Nanobody substitutions against the damage-inducible protein DinB

The nanobody covered a largely helical face of DinB from Acidobacteriota, where aromatic and aliphatic side chains lay among charged and amide groups. All structures were modelled, and every effect on binding was judged from those predictions rather than measured.

Target sequence: MAVTPEALRTHLDYTVWASRRLVNAASSLPAEELTRDFRSADHSILGTLVHVYAADRVWFGRIHGNPPARFIDPENDMRLEVLQNNWPALYKCWQEWASGLSEDSIGSKISYKDLKGNPYETPLWQIVLHVVNHGTHHRGQVSGFLRALGHTPPPVDLIAYYREISHATHK

Starting nanobody: QVQLQESGGGLVQAGGSLRLSCAASGSFSSYFAIGWYRQAPGKQREFVAISTSEQSFLAGSVKGRFTISRDNAKNTVYLQMNSLEPEDTAVYYCNVIKKSEEYWGQGTQVTVSA

Residues were numbered sequentially along each chain, without an antibody numbering scheme. Every substitution was in the nanobody, and each mutant was built on and compared with the reference, the best design up to that point.

1. Lys98Arg/Ser100Lys altered CDR3, where Lys98 grazed the target's Asn85 and Ser100 hydrogen-bonded to DinB Arg20 and touched Pro88. With both introduced, the predicted interaction weakened. Arg98 found no steady partner, Lys100 bonded to DinB Asn24 instead, and the binder's Lys99 lost its backbone bond to DinB Gln84. Extra positive charge near the target's Arg20 may have been unfavorable.

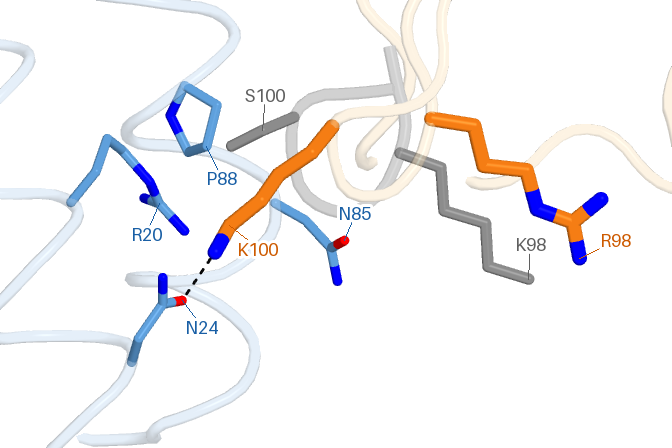
Lys98Arg/Ser100Lys near DinB Arg20, Asn24, Asn85 and Pro88, with old side chains gray, new ones orange and target residues blue. Each close-up shows one of several predicted models, with close polar atoms joined by dashes; the description keeps to bonds found in a majority of the models.

2. Tyr31Asn/Thr52Lys replaced a CDR1 ring lying against the target's Asn86 and a CDR2 threonine against its Ala89. This mutant was predicted to bind far worse. The model could not place it reliably, so no contacts were available to explain the drop.

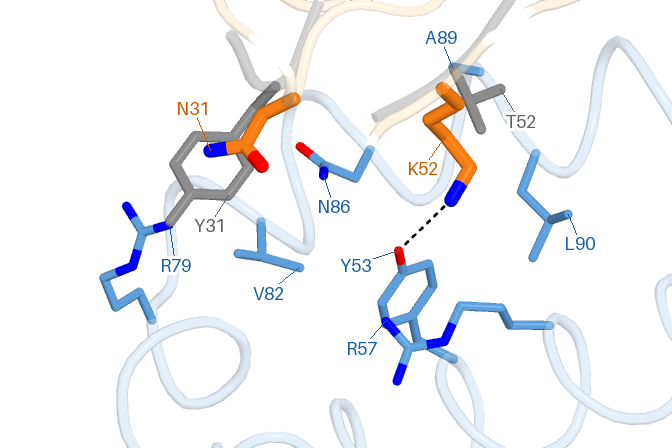
Tyr31Asn/Thr52Lys with DinB Arg57, Asn86 and Ala89.

3. Phe57Tyr added a hydroxyl to a CDR2 ring that rested on the target's Phe60, His64, Glu96 and Trp97. The mutant was expected to fall short of the reference. Tyrosine kept only His64 and Trp97, and the binder's Phe32 and Thr52 lost their packing. In this background, the hydroxyl apparently shifted the fit.

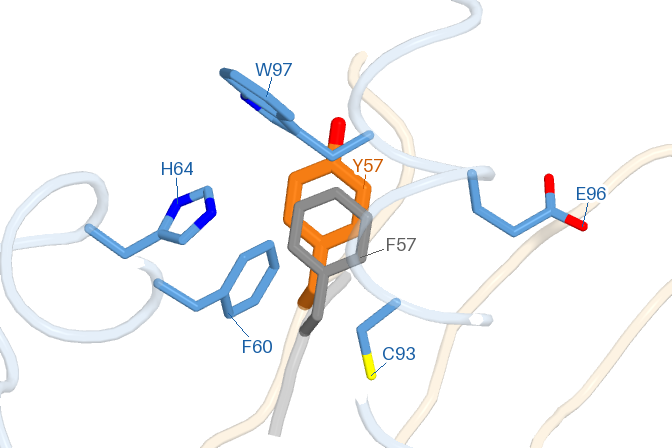
Phe57Tyr beside DinB Phe60, His64, Glu96 and Trp97.

4. Tyr31Trp/Phe32Asn changed the CDR1 rings that touched the target's Asn86 and Asn85, respectively. The modelled interaction became weaker. Trp31 held no steady contact, Asn32 only brushed Asn85, and the binder's Lys99 lost its backbone bond to DinB Gln84. Reduced aromatic packing on the target's amides was a plausible cause.

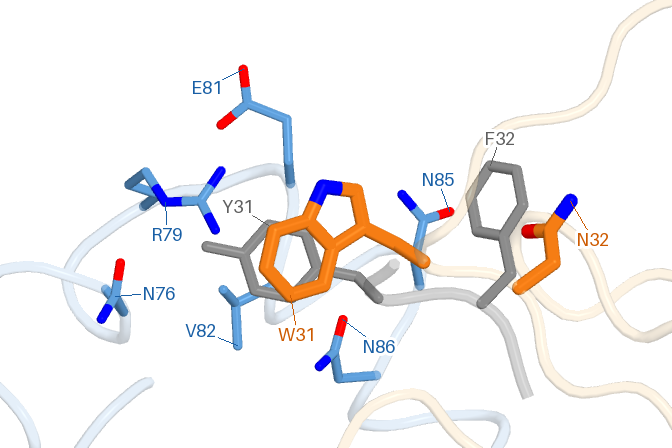
Tyr31Trp/Phe32Asn near DinB Asn85 and Asn86.

5. Gln55Phe/Ser100Phe replaced a CDR2 glutamine that skimmed the target's Arg57, Phe60, Gly61 and Leu90, and the serine beside its Arg20 and Pro88. Predicted binding improved, and this became the reference. Phe55 packed against everything the glutamine had skimmed, Phe100 lay on DinB Arg20, Val23 and Pro88, and the binder's Glu101 formed a salt bridge with Arg20. Burial of nonpolar surface probably helped, though either ring could have been responsible.

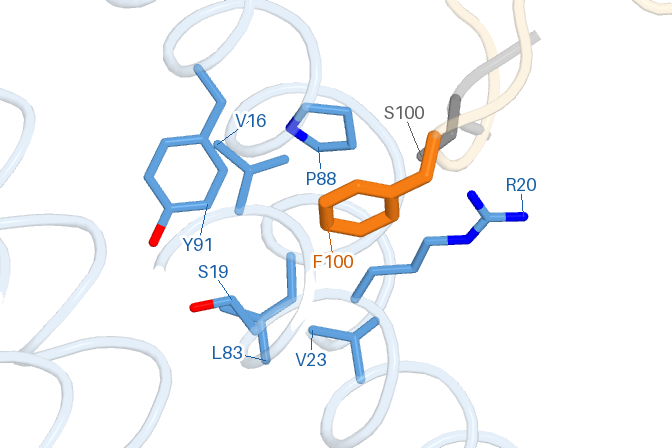
Ser100Phe among DinB Arg20, Val23 and Pro88.

6. Ser53Leu/Lys99Tyr changed a CDR2 serine that grazed the target's Asn86 and a CDR3 lysine that packed and backbone-bonded with its Gln84. The mutant was expected to roughly equal the reference, which stayed. Leu53 found no lasting partner, and Tyr99 kept only the packing. The binder's Glu101 also lost its salt bridge, so neither lost interaction seemed essential.

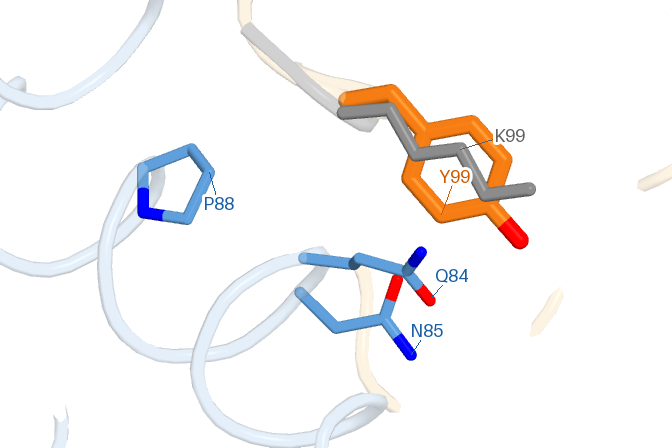
Lys99Tyr beside DinB Gln84 and Asn85.

7. Glu54Gln/Phe57Tyr altered CDR2, where Glu54 bonded to the target's Tyr53 and formed a salt bridge with its Arg57, while Phe57 now touched DinB Glu96 and Trp97. The predicted interaction strengthened, and both substitutions were kept. Gln54 hydrogen-bonded to DinB Tyr53, Arg57, Asp77 and Asn86, and Tyr57 packed on DinB Phe60, His64 and Cys93. An amide both donates and accepts hydrogen bonds, and probably suited this mixed-charge site better than an acid near Asp77. Mutant 3 also pointed toward the glutamine, although in a different background.

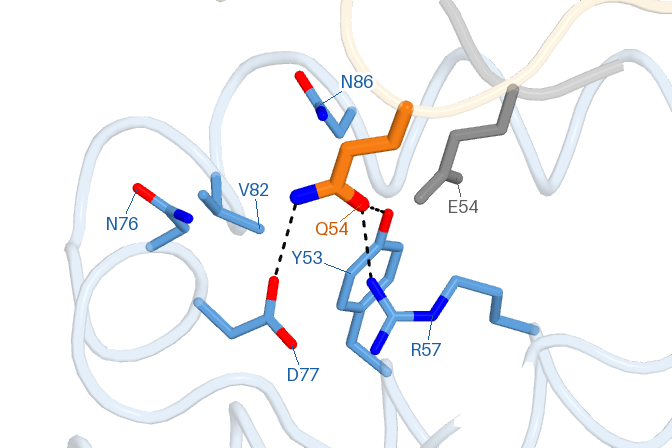
Glu54Gln among DinB Tyr53, Arg57, Asp77 and Asn86.

8. Phe100Gly removed the ring lying on the target's Arg20, Val23, Gln84 and Pro88. Binding was predicted to be about the same, and the reference stood. Gly100 kept a backbone bond to DinB Gln84 and added one to Asn85. The ring appeared dispensable, suggesting that Phe55 had mattered more in mutant 5.

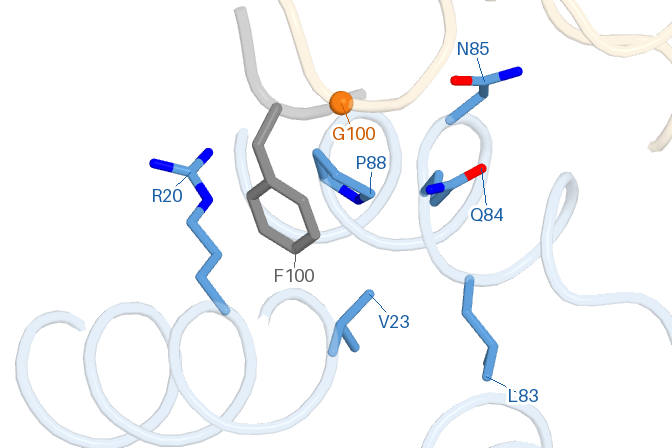
Phe100Gly with DinB Arg20, Gln84, Asn85 and Pro88.

9. Phe32Tyr/Ile97Phe enlarged a CDR1 residue touching the target's Asn85 and a CDR3 residue on its Pro88 and Ala89. The mutant was expected to trail the reference. Tyr32 kept its contact, whereas Phe97 traded Ala89 for DinB Lys92, and the binder's Glu102 lost its salt bridge to that lysine. A rigid ring may have crowded the helix, though the added hydroxyl could also have contributed.

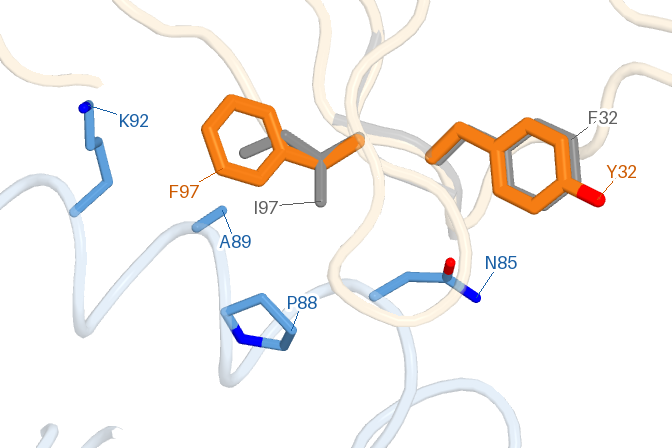
Phe32Tyr/Ile97Phe near DinB Asn85, Pro88, Ala89 and Lys92.

10. Ser53Asn lengthened the CDR2 residue that had only brushed the target's Asn86. The computed interaction grew stronger, making this the reference. Asn53 hydrogen-bonded to Asn86, with no other contact changes. The amide seemed to provide both the reach that serine lacked and the polarity that leucine lacked.

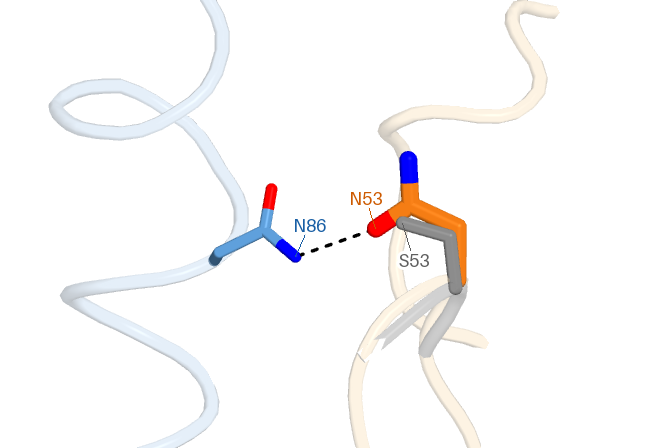
Ser53Asn beside DinB Asn86.

11. Tyr31Lys/Gln54Asn changed two well-connected residues. Tyr31 by now hydrogen-bonded to the target's loop residue Arg79 and also lay on Glu81, Val82 and Asn85, while Gln54 bonded to DinB Tyr53, Arg57 and Asp77. Predicted binding was worse. Lys31 retained only Glu81, as a salt bridge, and Asn54 merely grazed DinB Tyr53 and Asn86. The shorter amide probably could not reach its partners, and the new charge pair did not offset the combined losses.

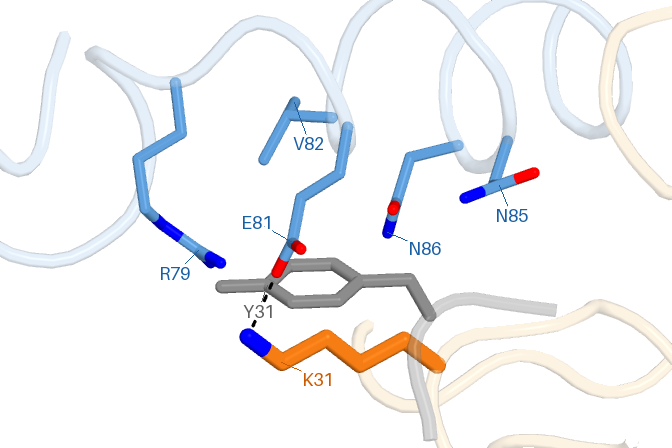
Tyr31Lys near DinB Arg79, Glu81, Val82 and Asn85.

12. Ile97Met/Glu101Leu replaced the isoleucine on the target's Pro88, Ala89 and Lys92 and the glutamate paired with its Arg20. The mutant was expected to match the reference and was not kept. Flexible Met97 preserved the packing, while Leu101 made no steady contact. As in mutant 6, the Arg20 salt bridge appeared to contribute little.

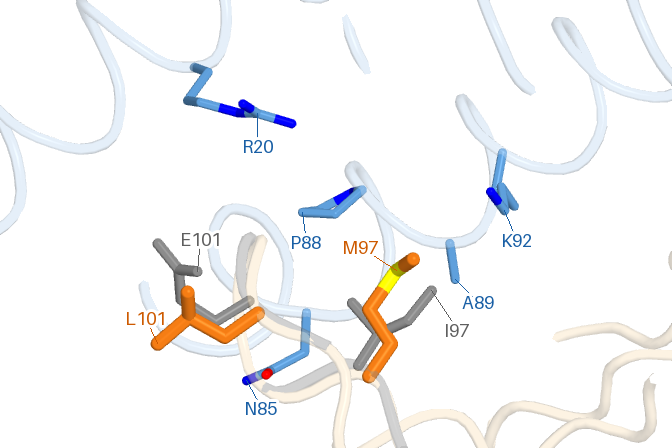
Ile97Met/Glu101Leu with DinB Arg20, Pro88, Ala89 and Lys92.

13. Tyr31Phe/Phe55Ser removed the hydroxyl from the tyrosine bonded to the target's Arg79, along with the ring now resting on its Ala89 and Leu90. The predicted interaction weakened sharply. Phe31 packed on DinB Arg79 and Glu81 without the hydrogen bond, and Ser55 had no steady partner. Either the lost bond or the uncovered nonpolar patch could have been costly.

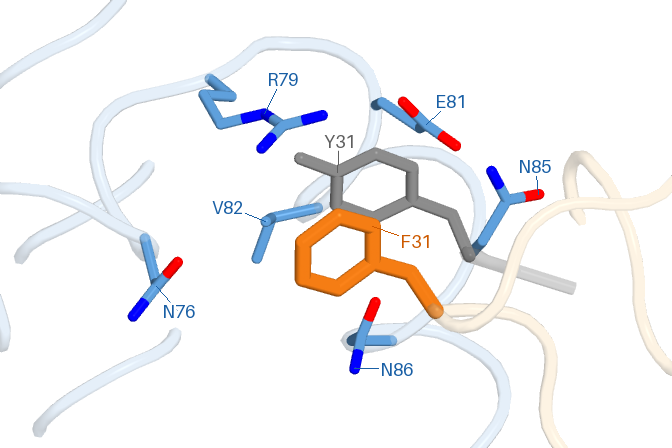
Tyr31Phe near DinB Arg79, Glu81, Val82 and Asn85.

14. Gln54Leu/Phe55Arg replaced the amide bonded to the target's Tyr53, Arg57 and Asp77 and the ring on its Ala89 and Leu90. This mutant was modelled as binding far worse. Leu54 only packed against DinB Arg57, while Arg55 turned to DinB Phe60 and the Asn66 backbone. Both sites were probably mismatched, with a hydrocarbon among polar groups and a charge in place of nonpolar packing.

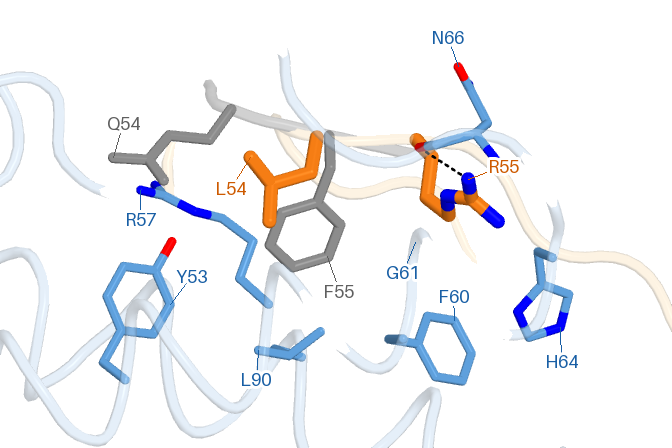
Gln54Leu/Phe55Arg among DinB Tyr53, Arg57, Phe60, Asn66 and Leu90.

15. Thr52Ser/Phe100Tyr trimmed a threonine that skimmed the target's Asn86 and Ala89, and added a hydroxyl to the ring on its Arg20, Val23 and Pro88. The mutant was expected to be about level with the reference, which remained. Ser52 still grazed Asn86, Tyr100 kept Arg20 and Pro88, and the binder's Glu101 lost its salt bridge. Both positions seemed to tolerate conservative changes.

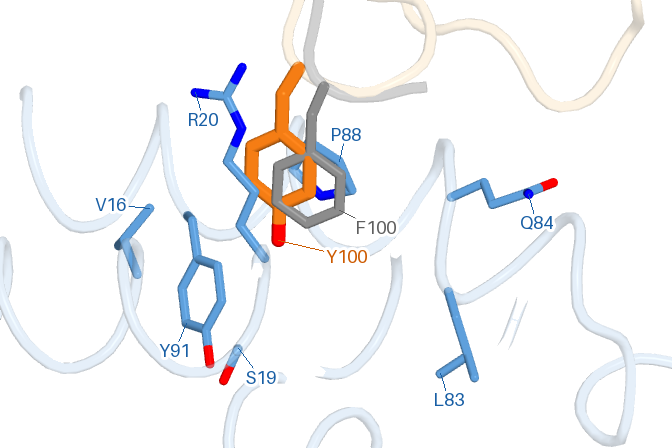
Phe100Tyr beside DinB Arg20 and Pro88.

16. Tyr31Phe/Ile50Phe changed the tyrosine bonded to the target's Arg79 and a CDR2 isoleucine on its Ala89. The computed interaction became much weaker. Phe31 again packed without the hydrogen bond, Phe50 moved to DinB Lys92 and Cys93, and the binder's Gln54 lost its packing on DinB Asn86. The missing hydroxyl, shared with mutant 13, was a suspect, but so was bulk at position 50.

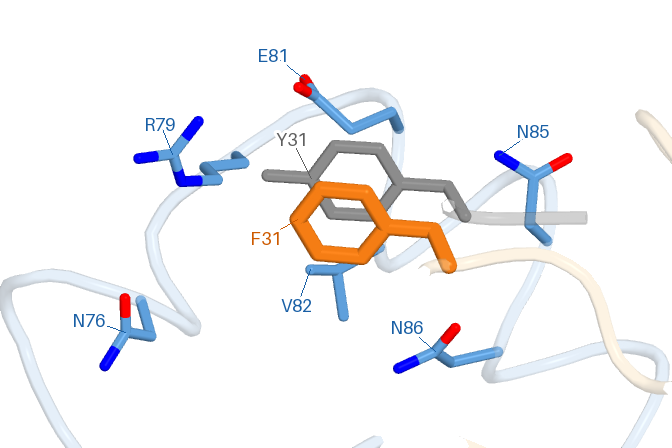
Tyr31Phe with DinB Arg79, Glu81 and Val82.

17. Lys99Gly removed the side chain of a residue that packed on the target's Gln84 and bonded through its backbone to Gln84 and Asn85. Predicted binding was essentially unchanged, and the reference was retained. Gly99 kept only the Asn85 bond, while the binder's framework Tyr37 gained a hydrogen bond to DinB Lys92. The lysine side chain seemed unnecessary, perhaps because other contacts adjusted.

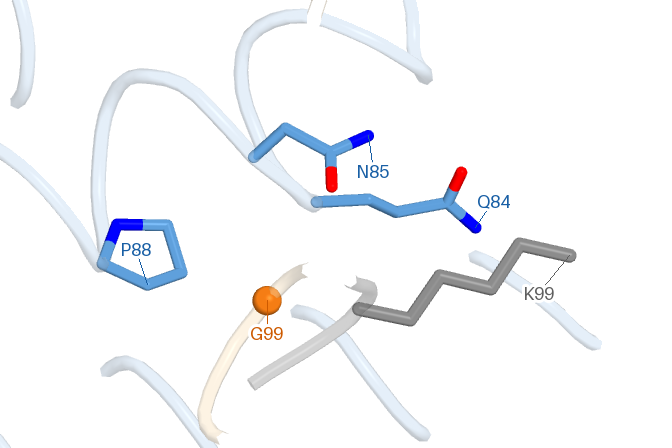
Lys99Gly beside DinB Gln84, Asn85 and Pro88.

The best design was mutant 10, carrying Ser53Asn/Glu54Gln/Gln55Phe/Phe57Tyr/Ser100Phe. It had a confidently modelled interface and was predicted to bind far better than the starting nanobody.

Final nanobody: QVQLQESGGGLVQAGGSLRLSCAASGSFSSYFAIGWYRQAPGKQREFVAISTNQFSYLAGSVKGRFTISRDNAKNTVYLQMNSLEPEDTAVYYCNVIKKFEEYWGQGTQVTVSA

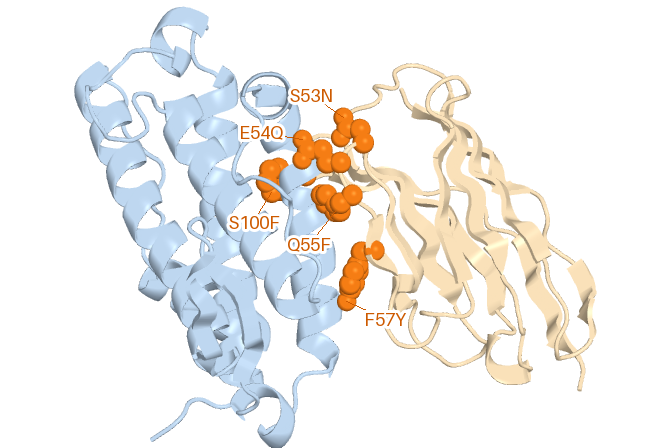
The final complex, with DinB pale blue, the nanobody pale orange and side chains that differ from the start as orange spheres.

The predictions favored an interface carried by CDR2, with an asparagine at binder position 53 for the target's Asn86, a glutamine at 54 to reach its Tyr53, Arg57 and Asp77, and a phenylalanine at 55 over its Ala89 and Leu90. Tyrosine at binder position 57 was favorable only in combination with Gln54 and the added rings. In CDR1, the predictions favored keeping Tyr31 against the target's Arg79, although it was never changed alone. CDR3 was more permissive, accepting isoleucine or methionine at 97, glycine at 99 or 100, and loss of the salt bridge to DinB Arg20.

The predictions argued against shortening Gln54 or making it nonpolar, placing serine or arginine at 55, putting rings at 50 or 97, and adding lysine at 52 or 100. Each warning came from a paired substitution, so none was established for that binder position alone.